# Mutating a nanobody against a YbaB/EbfC family protein

The target is a YbaB/EbfC DNA-binding family protein from Micromonospora.

Target sequence: MATVEVTVRSPDGLVEVVVTAGGRITDVRFLGPLHARNPRDVAGSVQSAVTAAADAAQWAREKLHNETFAAYRPLAGA

Starting nanobody, numbered sequentially along the chain: EVQLLESGGGLVQPGGSLRLSCAASGRTGNIWYMGWFRQAPGKGREFVATIDWFDGKTYYGDSVKGRFTISRDNSKNTAYLQMNSLRAEDTAVYYCAAVFFRLKGIDDAGWYQYWGQGTQVTVSS

Here is the predicted structure of the unmutated complex.
């Protein structure tokens, strides 16, 4: 399983989500005070960040897969 | 998904100016960085400039610092690259690029997720 981590951010900058290329969420960070915010807006920010994290993880998996196989192919005398 | 549409390239004399635009569409709210790389014939992609989409902080490659200015208009989901004091070595295809995640190296083209089609800039007498 890939252990490379990427960090994504909600559009309002409130939420950061850390995810592995394998898709495991390892951290959720709140970058501002929550008590003064509408809970629905906070939930929307979390949802947006989680959705972006899934896309970023898939992209990172594909990038790492392509780099691994490219390195093997040149060494094997493709 | 994000689509990037570039415009503004062309032919210009040394010392001249051009302004590139890159309009983003789709899921633009999650963009972390948006910027430009350029590629001259026979060379790899060179970092030009990028901007943090949330706080507006700008980053420049050493070869363009002081001559190029990157900016954004959030209402149009568009980044701009003002290129002043153009030189022959600025001749290249300029590619807009965007990414949803924090970059360890903002100048590493391999980690940008989305790319525009490229626009040719030619600086010639």
């Amino acid at each position: 399983m890939a252990t490379v981590e990427v960090t994504v951010r909600s559009p309002d900058g409130l939420v950061e989500v850390v995810v592995t290329a394998g898709g495991r969420i390892t951290d959720v960070r709140f970058l501002g005070p929550l008590h003064a915010r509408n809970p629905r807006d906070v939930a929307g920010s979390v949802q947006s960040a989680v959705t972006a994290a899934a896309d970023a993880a898939q992209w990172a998996r594909e990038k790492l897969h392509n780099e691994t196989f490219a390195a093997y192919r040149p060494l094997a005398g493709a | 998904e994000v689509q990037l549409l570039e415009s503004g390239g062309g032919l210009v004399q040394p010392g001249g100016s051009l302004r590139l635009s890159c309009a983003a569409s789709g899921r633009t709210g999650n963009i972390w960085y948006m910027g430009w790389f350029r590629q001259a014939p026979g060379k790899g992609r060179e970092f030009v400039a990028t901007i943090d989409w949330f706080d507006g902080k700008t980053y420049y490659g050493d070869s363009v610092k002081g001559r190029f200015t990157i900016s954004r208009d959030n209402s149009k989901n568009t980044a701009y690259l003002q290129m002043n004091s153009l030189r022959a070595e600025d001749t290249a295809v300029y590619y807009c690029a965007a990414v949803f995640f924090r970059l360890k190296g903002i100048d590493d083209a391999g980690w940008y997720q989305y790319w525009g089609q490229g626009t040719q800039v030619t600086v010639s007498s």

All structures and binding effects described here are computed, not measured.

## Step 1: G110K

Q: What happens when G110, in the nanobody's CDR3 loop, becomes lysine?

A: Predicted affinity falls. The glycine's backbone hydrogen-bonds to target K63, and lysine keeps that bond while adding a salt bridge to target E67. These contacts look favorable and do not explain the decline. The starting design remains the current lead.

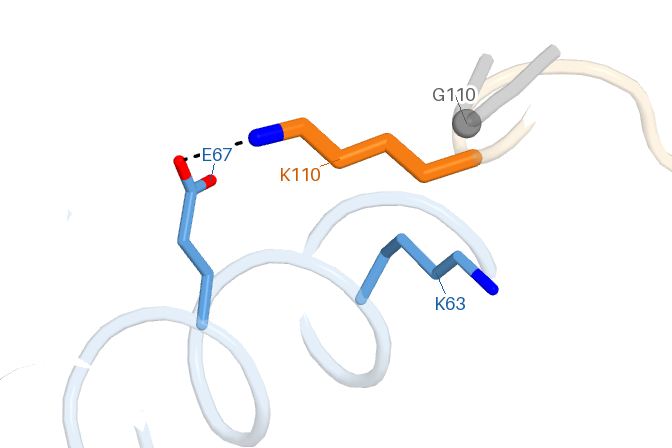
G110K beside target K63 and E67, with the old side chain in gray, the new one in orange and target residues in blue. These views use one predicted model apiece and draw its polar contacts as dashes; the text counts only contacts that most of the models share.

## Step 2: G105R

Q: How does the design respond to arginine in place of G105, also in CDR3?

A: It is predicted to bind more tightly. Neither residue makes a lasting contact with the target, so any benefit is probably indirect, perhaps through loop shape or overall charge. G105R is carried forward in the current lead.

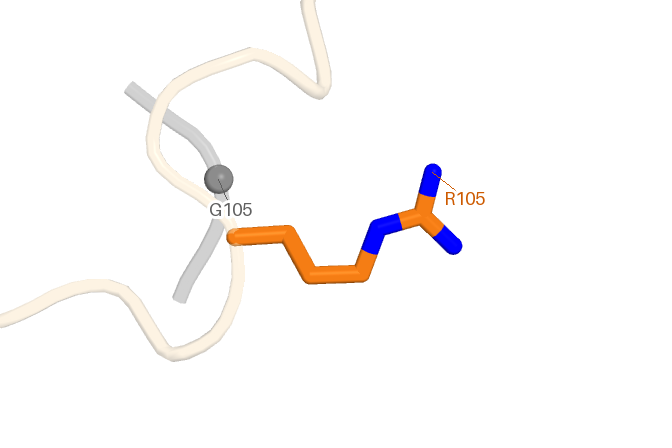
G105R, with no target residue near enough to be drawn.

## Step 3: F54A and G110S

Q: What does F54A in CDR2 do alongside G110S in CDR3?

A: Predicted affinity is about the same. The phenylalanine ring lies against target R9, D12 and G13, whereas alanine only grazes R9. Serine replaces the backbone hydrogen bond to target K63 with faint contacts to W59, K63 and E67. Neither original interaction seems essential, although the mutations could mask each other. Neither is kept.

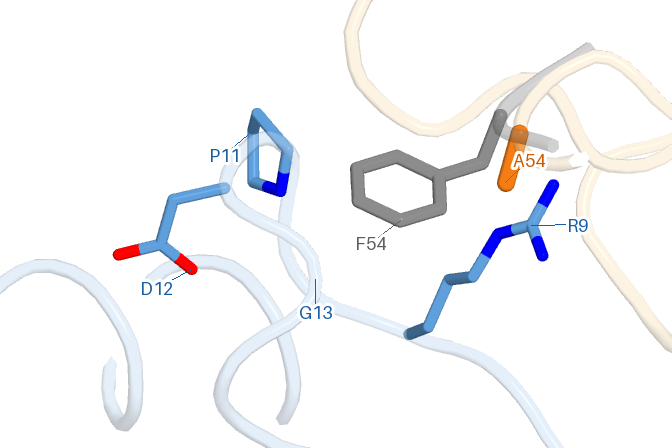
F54A with target R9, P11, D12 and G13.

## Step 4: N30W

Q: What if N30, in CDR1, becomes tryptophan?

A: The modelled interface improves. Asparagine hydrogen-bonds to the backbone of target R9 and touches A52. Tryptophan gives up that bond but spreads across target R9, S10 and P11 and the helix residues S48, A49 and A52.

A broad ring suits a surface of proline and small side chains. Covering it plausibly outweighs losing both the hydrogen bond and the salt bridge from binder R27 to target D55. N30W joins the current lead.

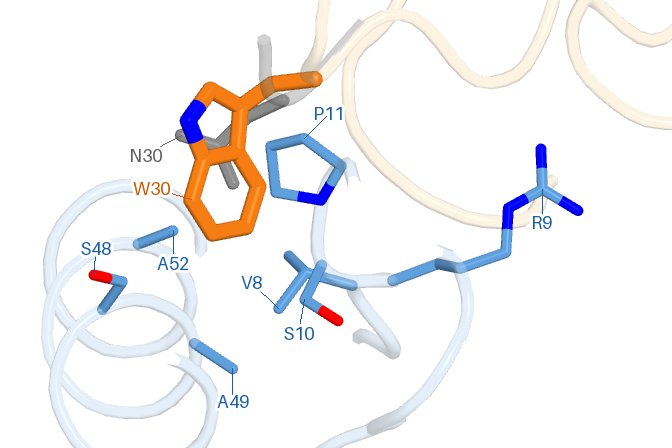
N30W with target V8, R9, S10, P11, S48, A49 and A52.

## Step 5: G29S and W32G

Q: How do the CDR1 mutations G29S and W32G fare together?

A: The pair is predicted to weaken binding greatly. Serine sits more fully against target P11 than glycine does. However, binder W32 covers the target strand at T7, V8 and R9, and its replacement holds no stable contact. The salt bridge from binder D52 to target R9 also disappears.

Losing the large ring is the likeliest cause, though the pairing leaves that unproven. Both mutations are dropped.

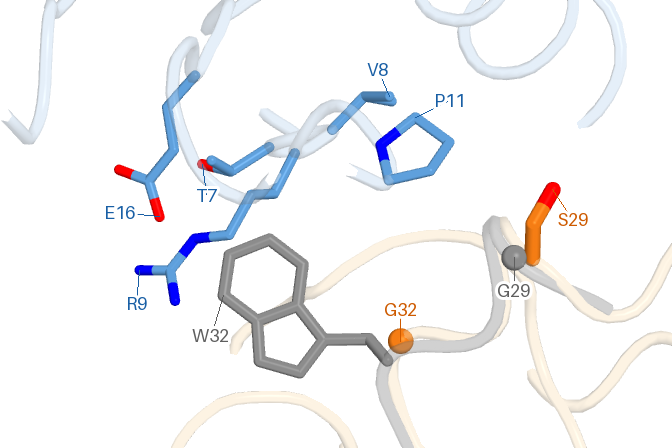
W32G and G29S with target T7, V8, R9, P11 and E16.

## Step 6: F54Y

Q: What is the effect of adding a hydroxyl to binder F54, making it tyrosine?

A: Predicted binding hardly changes. Both rings rest against target R9 and G13, so the hydroxyl appears to add little. Binder R27 regains its salt bridge to target D55 without a clear benefit, and the current lead keeps F54.

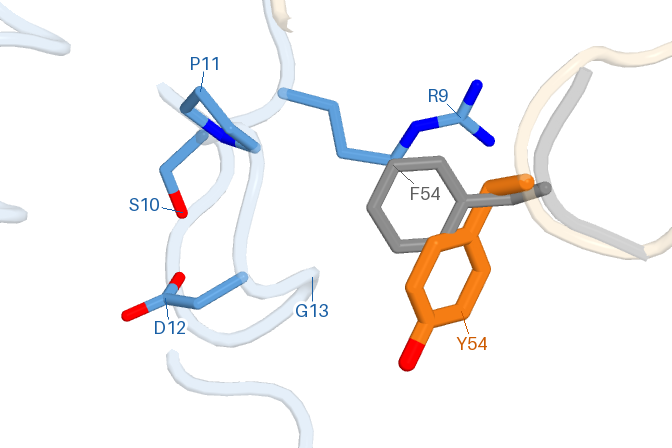
F54Y with the target stretch from R9 to G13.

## Step 7: Y112E

Q: What follows when Y112, in CDR3, becomes glutamate?

A: The nanobody is far less likely to bind, by the model. Tyrosine only brushes target W59, and the variant cannot be placed reliably on the target, so its contacts are unknown. One possibility is that the aromatic ring supports the shape of CDR3 in a way a charged glutamate cannot. Y112 stays.

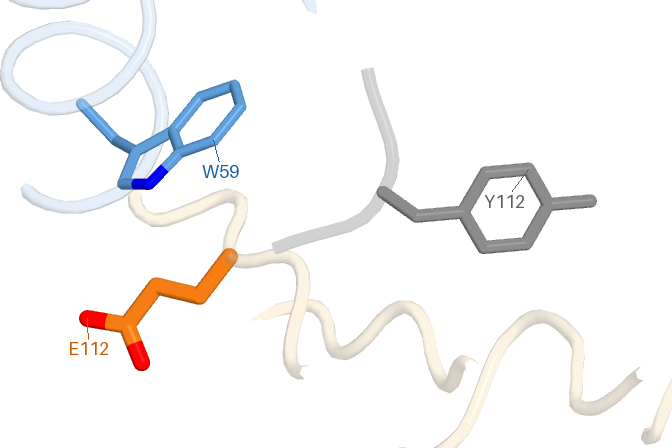
Y112E near target W59, with the variant laid onto the earlier design's pose.

## Step 8: F54M and F101Y

Q: What comes of combining F54M in CDR2 with F101Y in CDR3?

A: The design is predicted to bind more weakly. Methionine preserves the contacts with target R9 and G13. Binder F101 lies against target V6 and W59, and tyrosine extends this to V8 and A56.

A hydroxyl may be costly in such a nonpolar patch, and binder D108 now sits near the similarly charged target E67. Neither mutation can be blamed alone, and the current lead is unchanged.

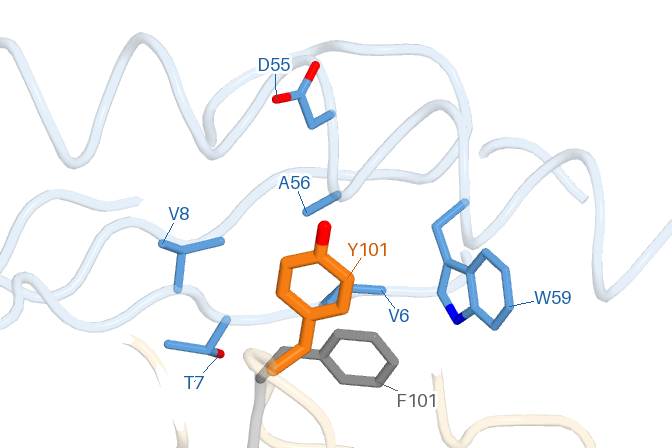
F101Y with target V6, T7, V8, D55, A56 and W59.

## Step 9: G29N and F100L

Q: What about G29N in CDR1 together with F100L in CDR3?

A: Predicted affinity rises. Asparagine settles against target P11, which glycine scarcely reaches. Binder position 100 stays peripheral: phenylalanine skims target T7 and V8, and leucine only V8. Elsewhere, binder R27 pairs with target D55 again, and binder W111 gains contact with target V4.

The loops may be seating better, but the credit cannot be divided between the mutations. Both enter the current lead.

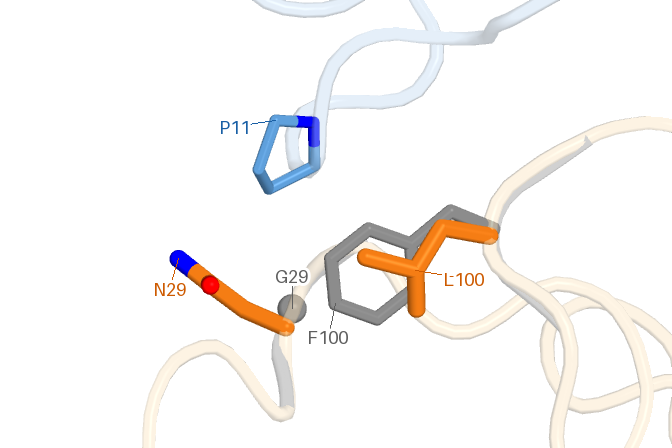
G29N and F100L with target P11.

## Step 10: W30Y and W111I

Q: How does the nanobody fare with W30Y in CDR1 and W111I in CDR3?

A: The modelled interface deteriorates sharply. Tyrosine retains only target P11 and A52 from the broad patch under binder W30. Binder W111 spans target V4, W59, A60, K63 and L64, while isoleucine just grazes W59.

Both smaller side chains leave target surface uncovered, so either or both could be responsible. The current lead keeps its tryptophans.

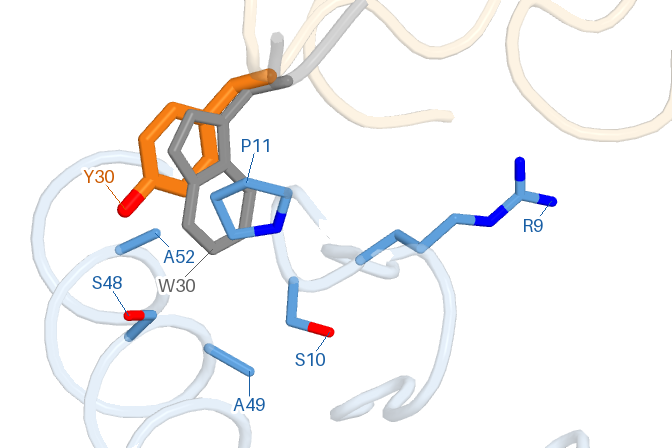
W30Y with target R9, S10, P11, S48, A49 and A52.

## Step 11: W111V

Q: What happens when the only mutation is binder W111 to valine?

A: Predicted affinity falls steeply. Like isoleucine, valine keeps just a glancing contact with target W59. Other loops lose contacts too, including the salt bridge from binder R27 to target D55.

Being hydrophobic is apparently not enough here: the site seems to need the reach and flat face of tryptophan. This also suggests that W111I could account for much of the previous decline. W111V is discarded.

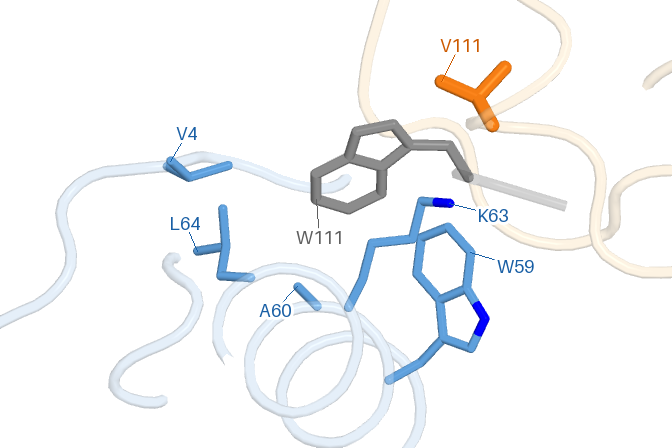
W111V with target V4, W59, A60, K63 and L64.

## Step 12: F54D

Q: What does a negative charge in CDR2, through F54D, do?

A: Predicted affinity holds roughly level. Aspartate touches target R9, as phenylalanine does, but forms no salt bridge despite the opposite charges. Binder W32 gains a backbone hydrogen bond to the same arginine. Position 54 seems to accept quite different chemistries, and the current lead stays as it is.

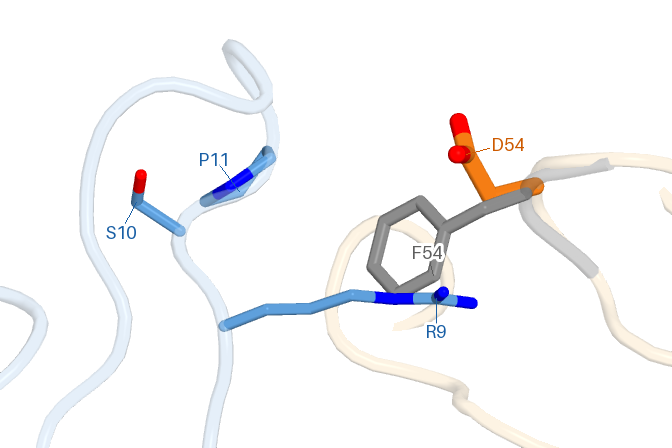
F54D with target R9, S10 and P11.

## Step 13: Q113W

Q: What if Q113, in CDR3, becomes tryptophan?

A: The design is predicted to bind much more weakly. Glutamine and tryptophan both lean on target W59, but in the variant binder W111 loses its own contact with that residue. The bulky new ring may compete for W59 and disturb a more valuable interaction. Q113 is retained.

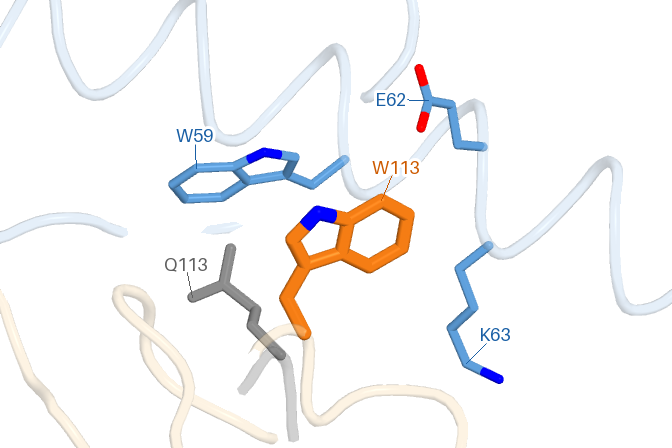
Q113W with target W59, E62 and K63.

## Step 14: R27K and G110F

Q: How do R27K in CDR1 and G110F in CDR3 act together?

A: By the model, the nanobody is about as likely to bind as before. Lysine reduces the salt bridge with target D55 to a faint contact. Phenylalanine lies along target K63, L64 and E67 and makes a backbone hydrogen bond to K63, whereas glycine in the current lead only brushes W59 and K63.

Binder W111 loses contact with target K63, however, so gains and losses may cancel. Neither mutation is adopted.

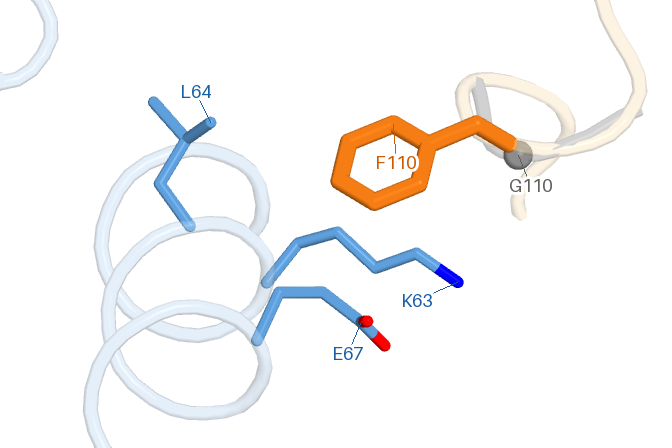
G110F with target K63, L64 and E67.

## Step 15: N29R

Q: What changes when binder N29, in CDR1, becomes arginine?

A: Predicted binding is essentially unchanged. Both side chains rest on target P11, and arginine's extra length and charge find no new partner. The current lead keeps N29.

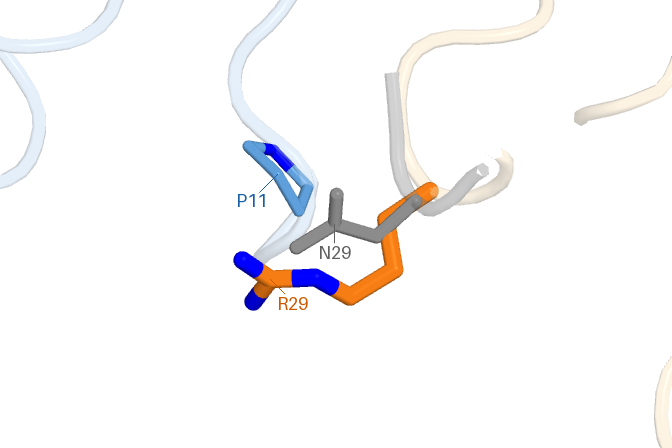
N29R with target P11.

## Step 16: R27K

Q: What does the binder mutation R27K do on its own?

A: It leaves predicted affinity about where it was. Arginine forms a salt bridge with target D55, which lysine hardly reaches. That bridge therefore seems to contribute little, as is common for charge pairs exposed to water. This also suggests that G110F is close to neutral in step 14. R27 stays.

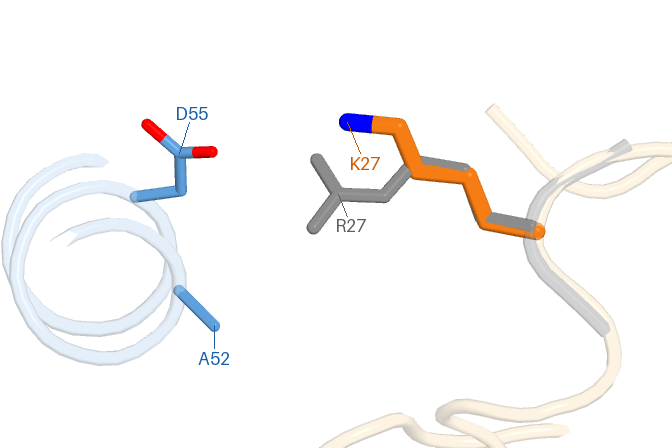
R27K with target A52 and D55.

## The final design

The best design is the current lead from step 9, carrying G29N, N30W, F100L and G105R. It is predicted to bind far more tightly than the starting nanobody, and its interface is modelled with confidence.

Final sequence: EVQLLESGGGLVQPGGSLRLSCAASGRTNWIWYMGWFRQAPGKGREFVATIDWFDGKTYYGDSVKGRFTISRDNSKNTAYLQMNSLRAEDTAVYYCAAVLFRLKRIDDAGWYQYWGQGTQVTVSS

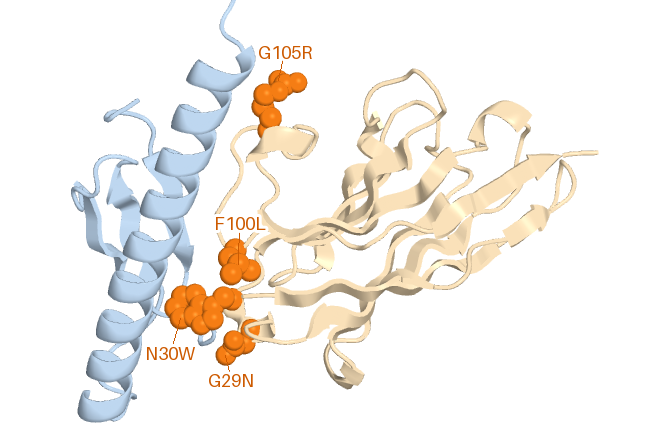
The final complex, with the target in pale blue, the binder in pale orange and side chains that differ from the start as orange spheres.

## What this target wants from a binder

The predictions favor large aromatic side chains on three target patches. Binder W30 bridges target R9 to P11 and the helix at S48, A49 and A52. Binder W111 covers target V4 and the helical face from W59 to L64. Binder W32 lies on the target strand from T7 to R9, though its evidence comes from a paired mutation.

Around these, binder F101 fills the nonpolar patch at target V6, A56 and W59, and binder R102, never mutated, pairs its backbone with target T7. On the binder's side, the predictions prefer slender glutamine to tryptophan at 113 and tyrosine to glutamate at 112. They also favor arginine at 105, despite its lack of steady contact, and N29 with L100 as a pair. Position 54 tolerates varied side chains, while 27 accepts lysine and 29 arginine.

The changes to avoid, by the model, are shrinking the tryptophans, crowding binder W111 away from target W59, and introducing Y112E, G110K or the F54M and F101Y pair. Overall, the predictions reward well-placed aromatic packing more consistently than salt bridges.